# Side-chain replacements in a minibinder against dynein light chain

The target is dynein light chain from Selaginella moellendorffii.

Target sequence: MKLKSVDMPPAIQQHAVECAFQLLKNMDCKLNCKLIAWQLKKEFDKIHGPAWHCIVGTSFGSYVTHSVGGFIYFAVGKVSILLFRTAIEVVDKK

Starting binder: QRIVDAEIEAGDPDSVFGVLLLPESDRYITFLFYDPETGRIRGMRVPRSEADELAEDDDAFDAAVEEALAQ

Modelled complex:
């Protein structure tokens, strides 16, 4: 595992990395990056609250804006994982 | 289904893209895909109820992308 960039509390970083390792382990025969991204997003929305976004691939560049403490960019083998949080839009109720 | 723009660039056309994005309402999610005609990563907004199938089934995903691009 190679940590590329992070703005995230250590316990939450550990959750992201462990979840990614388990998902990749279960894809022994065929890599499905979109499924990893969907499963990571679902887990993080459930445990840490919305709104998380996840990009998974072997080669990509991105420009994202994230909430403070809600960003991790890391690699497991040849797979790069970008997981980040944005604020939920606040709508004035009238 | 609806195509949306995303601020993500492919580093290599041969690379694997599996992507999930983004937050609008709890009723929709956006999958990212590579559009070879534009050379860009684009988003396809789908109902959340379809997300599990589209994430797991590559043929269903590809068919949904082709349908969305034809619109």
């Amino acid at each position: 595992m190679k940590l590329k960039s992070v703005d995230m509390p250590p316990a939450i970083q550990q959750h992201a990395v462990e979840c990614a390792f388990q998902l990749l382990k279960n894809m022994d025969c065929k890599l499905n990056c979109k499924l990893i991204a969907w499963q990571l997003k679902k887990e993080f929305d459930k445990i840490h609250g919305p709104a998380w976004h996840c990009i998974v691939g072997t080669s990509f560049g991105s420009y994202v804006t994230h909430s403070v403490g809600g960003f991790i960019y890391f690699a497991v083998g040849k797979v790069s994982i970008l997981l980040f949080r944005t604020a939920i839009e606040v709508v004035d109720k009238k | 289904q609806r195509i949306v723009d995303a601020e993500i660039e492919a580093g290599d056309p041969d690379s694997v893209f599996g992507v999930l994005l983004l937050p609008e309402s709890d009723r929709y999610i956006t999958f990212l895909f590579y559009d070879p005609e534009t050379g860009r990563i684009r988003g396809m907004r789908v109902p959340r109820s379809e997300a599990d199938e589209l994430a797991e089934d590559d043929d269903a995903f590809d068919a949904a992308v082709e349908e969305a691009l034809a619109q």

All structures and effects here are computational predictions, and none has been confirmed by experiment.

## E56L

Binder E56, in the first helix, rests against target L35. The E56L mutant is predicted to roughly match the starting design in binding. Leucine gives up the L35 contact, and its backbone hydrogen-bonds to target N32, apparently an even trade. The starting design remains the reference, the best binder so far.

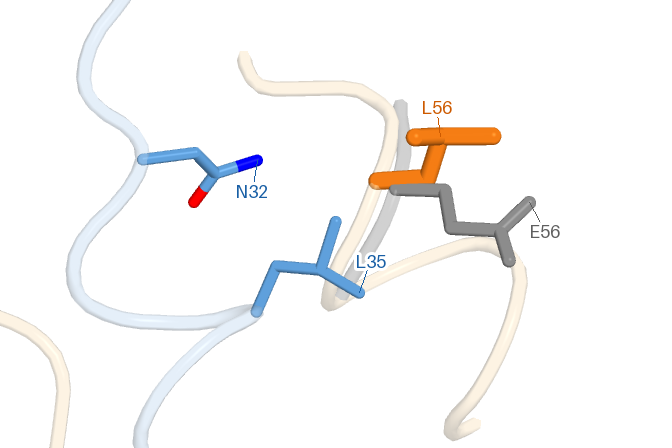
E56L beside target N32 and L35, with the old side chain gray, the new one orange and target residues blue. Throughout, dashed lines are the polar contacts of just the one model drawn; a bond that most other predictions lack is treated as absent in the text.

## A10R, D12S and L20F

Binder A10 and D12 only graze target S59. L20, in the second strand, lies against target A37, W38 and K41 and pairs its backbone with C54. It would seem that these replacements leave predicted affinity lower, so they are dropped. The mutant has no reliable pose. Phenylalanine may be too bulky for that site, but the effects cannot be separated.

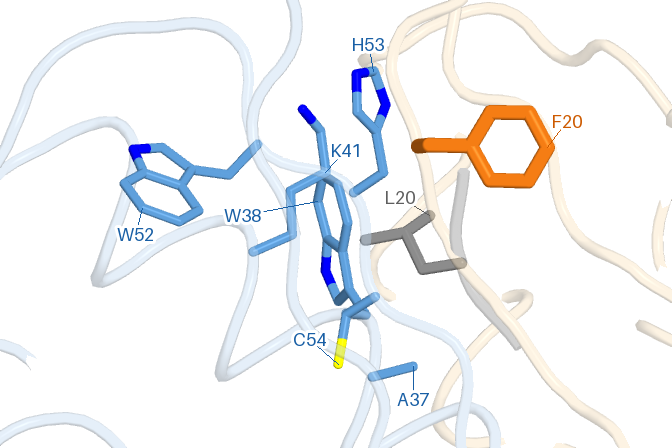
L20F laid onto the earlier design's pose, near target A37, W38, K41 and C54.

## E7L, G18F and D52I

Binder E7 and G18 make backbone hydrogen bonds with target Y63 and V56, respectively. D52 hydrogen-bonds to target W38 and forms a salt bridge with K42. With these replacements, the binder is expected to bind far less avidly, and no trustworthy complex emerges. Isoleucine cannot reproduce the polar contacts of D52, and a ring at 18 could crowd the strand pairing. Either might contribute, and the reference stands.

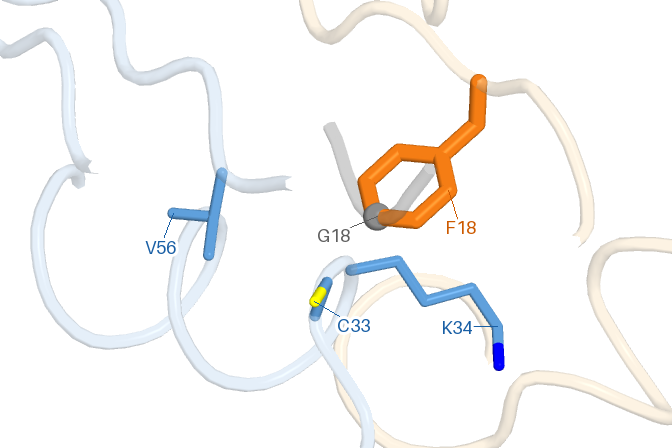
G18F laid onto the earlier design's pose, near target C33, K34 and V56.

## A55Y

Binder A55, in the first helix, nestles against target L35 and W38 while its backbone hydrogen-bonds to N32 and K34. The mutant underperforms the reference by a wide margin in predicted binding and is discarded. Its placement is uncertain, probably because a space suited to a methyl group cannot hold a tyrosine ring.

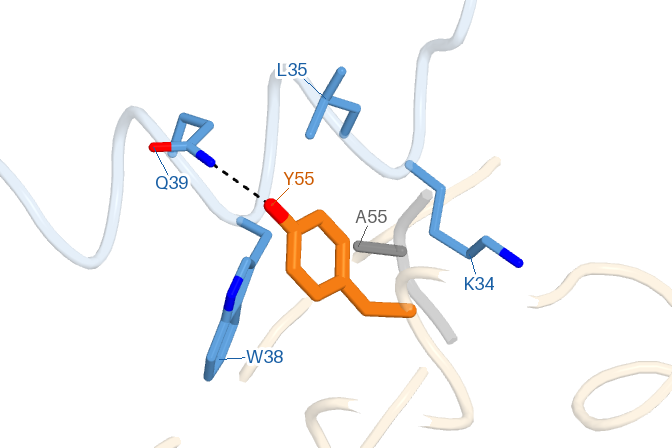
A55Y with target K34, L35, W38 and Q39.

## A51W

One helical turn earlier, binder A51 also touches target W38. This replacement appears to leave computed affinity much lower, so alanine stays. No dependable binding mode is found. The likely trouble is again size, with an indole holding the helix away from W38.

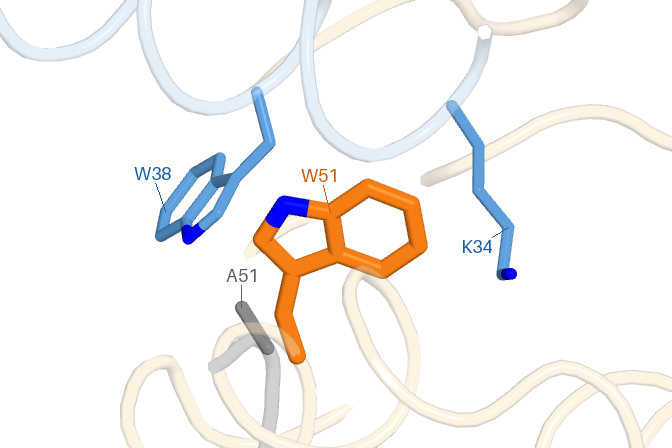
A51W laid onto the earlier design's pose, near target K34 and W38.

## E7D, D12E and F17Y

Binder E7 pairs its backbone with target Y63, D12 brushes S59, and F17 lightly touches C33 and V56. With these replacements, the binder may well bind more avidly, according to the prediction, and this mutant becomes the reference.

Y17 now lies against target C33 and K34 and takes over the backbone bond to V56 from G18. D7 only skims target G61, S62 and Y63, and E12 still brushes S59. The second strand seems to have slipped by one residue, since binder V19 now occupies the former site of L20, which moves to target H53. That register may fit better, though no replacement can be credited individually.

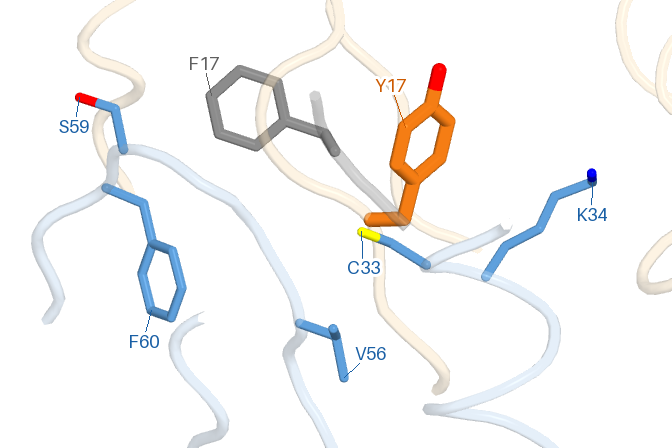
F17Y with target C33, K34, V56, S59 and F60.

## V19Y

Binder V19 now sits against target A37, W38 and K41, with a backbone bond to C54. The V19Y mutant falls far short of the reference in modelled binding and is set aside. Tyrosine keeps the backbone bond but loses the packing, and binder L22 replaces L20 at target H53. The site appears to suit a compact aliphatic group better than a ring.

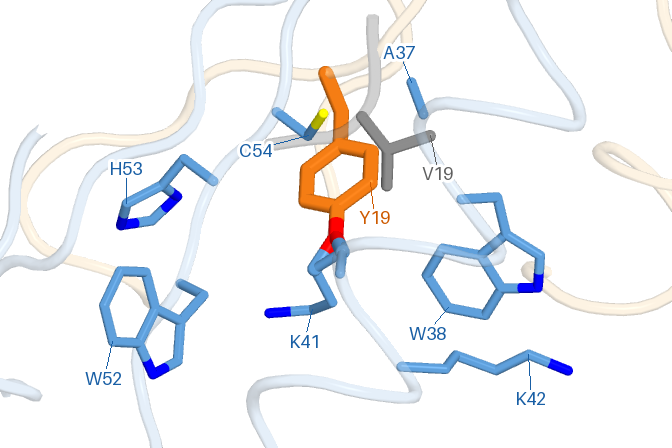
V19Y with target A37, W38, K41, H53 and C54.

## A55G

Binder A55 still contacts target L35 and W38, with backbone bonds to N32 and K34. It would seem that A55G leaves predicted affinity lower, and it is not kept. Glycine retains only the K34 bond. Binder D52 loses target W38 and K42, and E56 loses L35, despite gains elsewhere such as binder F31 on W38. With tyrosine also disfavored, alanine looks the right size to seat this helix.

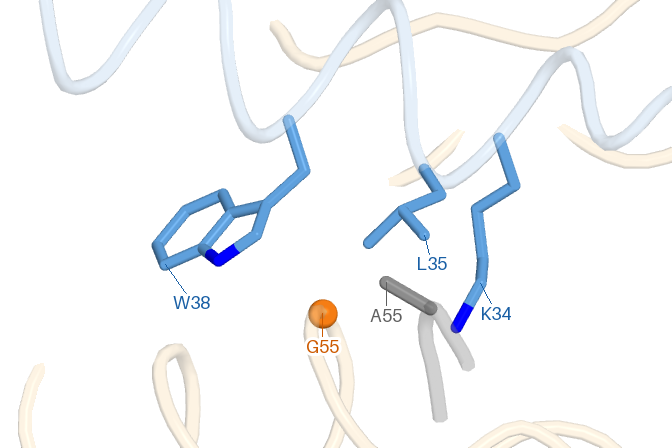
A55G with target K34, L35 and W38.

## R48K and A51K

Binder R48 and A51 both lean on target W38. With lysine at each, the binder is predicted to bind much less avidly, so the reference is unchanged. The pose is unreliable. A long side chain at 51 would fit the crowding suspected for A51W, and added positive charge near target K42 could hurt, but R48K may share the blame.

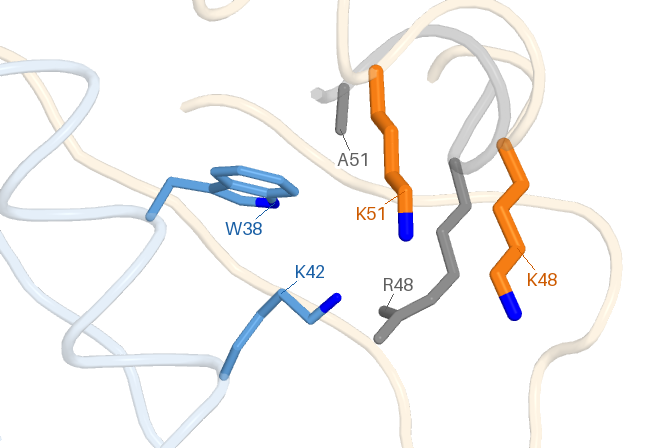
A51K and R48K with target W38 and K42.

## L20P and F61I

Binder L20 contacts target H53, and F61, in the second helix, contacts target K34. This mutant greatly underperforms the reference in computed binding and is dropped, with no credible docked arrangement. Proline lacks a backbone NH and could distort the strand, while isoleucine might not reach K34. Neither is tested alone.

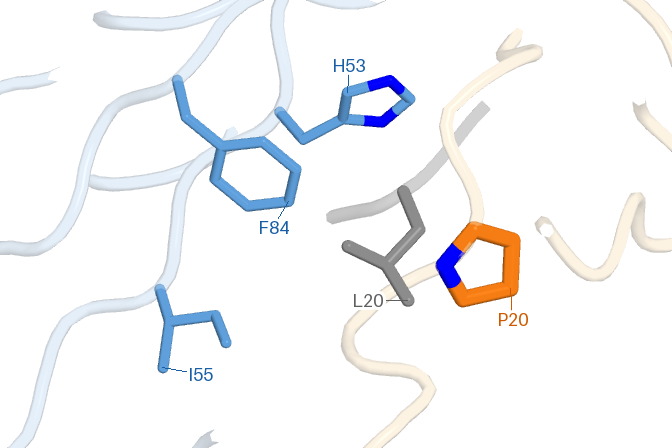
L20P with target H53, I55 and F84.

## D57L

Binder D57, in the loop between the helices, makes only glancing contact with target K34. D57L appears to leave predicted affinity far lower, and aspartate is retained. The mutant cannot be placed with confidence. So faint a contact does not explain the loss; perhaps aspartate shapes the loop or complements the lysine-rich surface nearby.

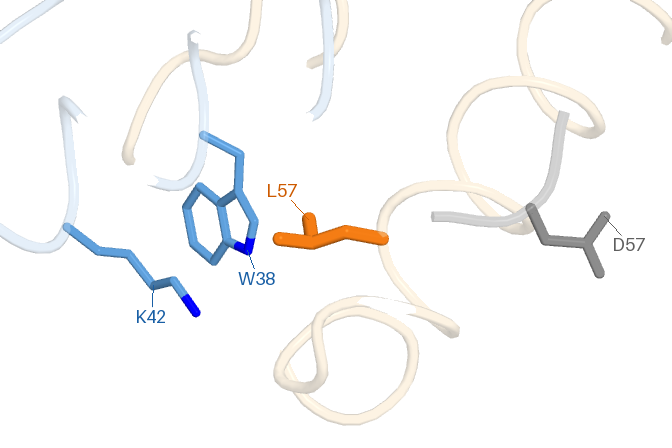
D57L laid onto the earlier design's pose, with target W38 and K42.

## L21I

Binder L21, just past the second strand, hydrogen-bonds through its backbone to target H53. With L21I, the binder is expected to bind less avidly, so the reference holds. Isoleucine keeps that bond and even adds packing on target K41 and H53. The contacts do not account for the decline, though branching close to the backbone may strain the loop.

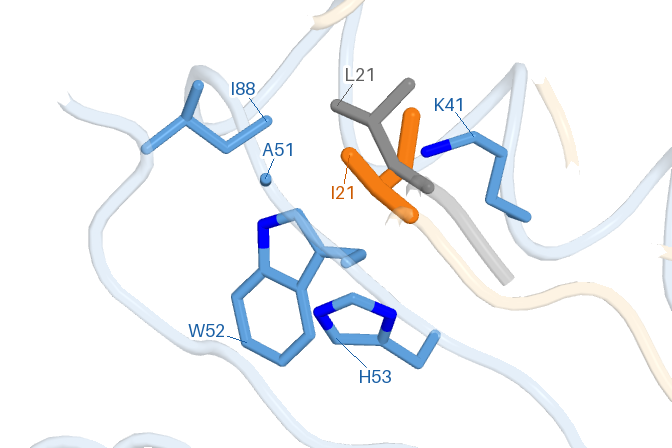
L21I with target K41, A51, W52 and H53.

## L20M

Binder L20 lies against target H53. The L20M mutant outperforms the reference in predicted binding and takes its place. Methionine keeps the H53 contact, while binder V16 gains target G57 and binder L32 loses target I55. A flexible, unbranched side chain may let the strand settle more comfortably.

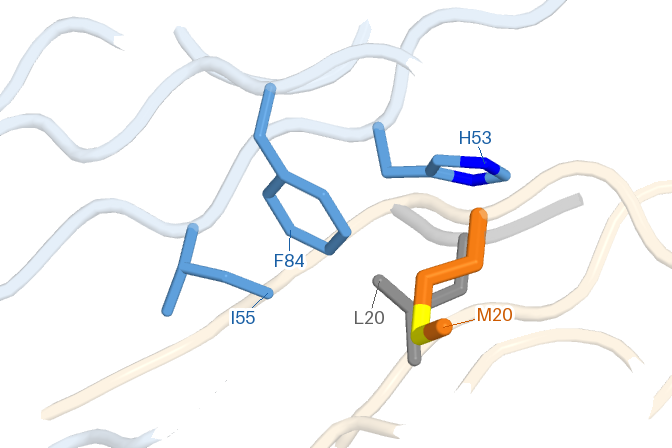
L20M with target H53, I55 and F84.

## A6S, I8L and S15N

Binder A6 skims target Y63, V64 and F84, and I8 rests on I55 and S62. S15 touches target S59 and hydrogen-bonds to the backbones of T58 and S59. These replacements seem to leave modelled affinity lower and are not carried forward.

S6 has no lasting contact, L8 keeps the same partners, and N15 retains only the T58 bond. Binder D7 loses a backbone bond to target Y63 and V16 leaves G57, although binder F31 and L32 gain contacts. Looser strand pairing is a plausible cause, but it cannot be pinned on one replacement.

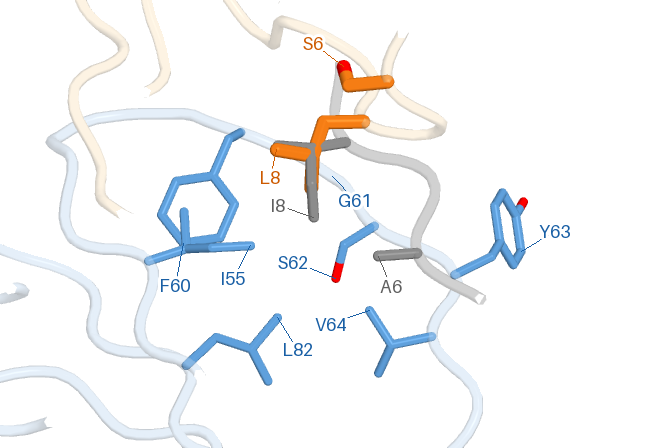
I8L and A6S with target I55, F60, S62, Y63 and V64.

## L21D

Binder L21 contributes its backbone bond to target H53. With L21D, the binder may well bind more avidly, going by the prediction, and this is the new reference. Aspartate keeps the bond, touches target K41 and A51, and forms a salt bridge with K41. That charge pairing presumably outweighs repulsion from nearby target D45.

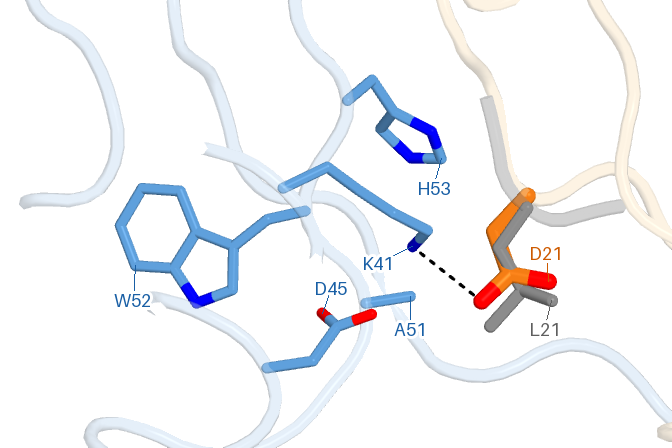
L21D with target K41, D45, A51 and H53.

## E9W and D26Q

Binder E9, in the first strand, pairs its backbone with target G61, while D26 has no persistent target contact. The mutant beats the reference in computed binding, and both replacements are kept.

W9 preserves the pairing and lays its ring over target G61 and S62. Binder V4 gains target T86 and D5 gains a backbone hydrogen bond to T65, while binder I29 loses K41. Glycine leaves room for a flat ring, making W9 the likelier contributor, but Q26, still away from the target, could act indirectly.

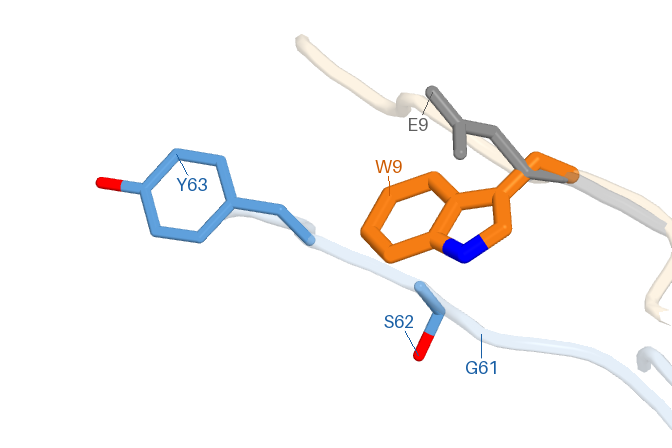
E9W with target G61, S62 and Y63.

## D21I

Binder D21 touches target K41 and A51, bridges to K41, sits near D45 and hydrogen-bonds to H53 through its backbone. It would seem that D21I leaves predicted affinity much lower, so aspartate stays.

Isoleucine keeps the K41 packing and the H53 bond but cannot form the salt bridge. Binder I3, V4 and D5 also lose contacts with target E89, T86 and T65, while D7 and I8 gain some. Isoleucine trails both leucine and aspartate here, suggesting that shape and charge both matter.

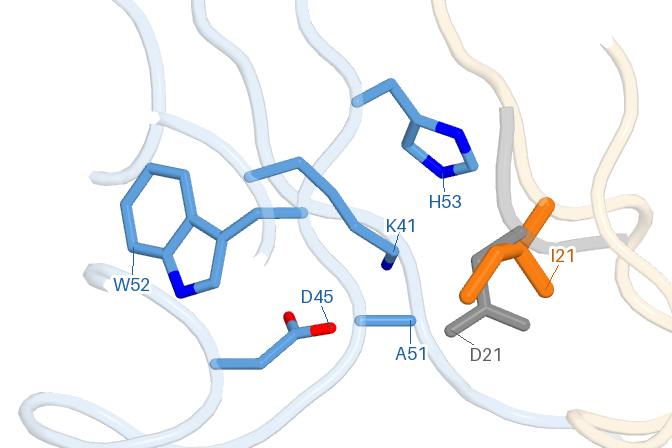
D21I with target K41, D45, A51 and H53.

## L54I

Binder L54, in the first helix, is only marginally in contact with target K34. With L54I, the binder is predicted to bind about as before, and the reference is retained. Isoleucine is just as peripheral, which probably explains the indifference, even though binder F31 gains contact with target W38.

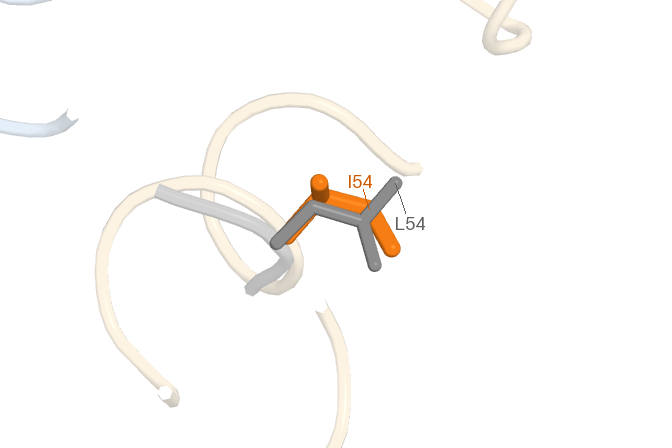
L54I, with no target residue close enough to be drawn.

## The resulting design and the target's preferences

The best design carries E7D, E9W, D12E, F17Y, L20M, L21D and D26Q. It is predicted to bind far better than the starting binder, with a confidently modelled interface.

Final binder: QRIVDADIWAGEPDSVYGVMDLPESQRYITFLFYDPETGRIRGMRVPRSEADELAEDDDAFDAAVEEALAQ

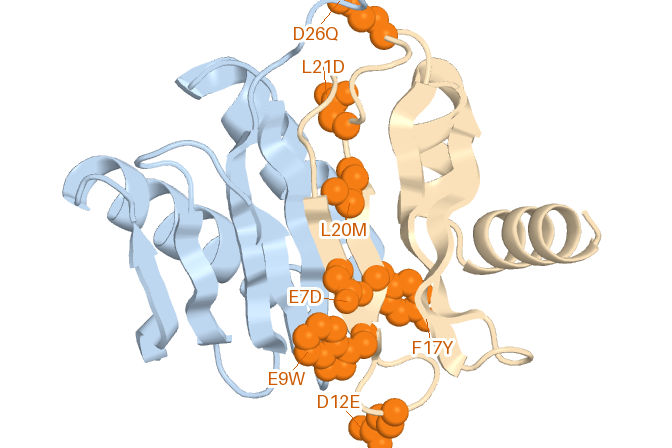
The final complex, with the target pale blue, the binder pale orange and side chains that differ from the start as orange spheres.

The predictions favor a binder that pairs backbones along two target strands: binder D5, D7 and W9 with target T65, Y63 and G61, and binder Y17 and V19 with target V56 and C54. Along these strands they favor a compact aliphatic residue at 19 against target A37 and W38, methionine at 20 on H53, and aspartate at 21 beside K41. Aromatics at 9 and 17 also look useful, though each arrived with other replacements.

Against the target helix bearing W38, the predictions favor alanine at binder 51 and 55. The acidic D52 and D58 meet target K42, K30 and K34, and D57 is worth keeping too. They disfavor large rings at 19, 51 and 55, glycine at 55, isoleucine at 21, leucine at 57 and probably proline at 20. Positions 54 and 56 appear tolerant of the replacements tried.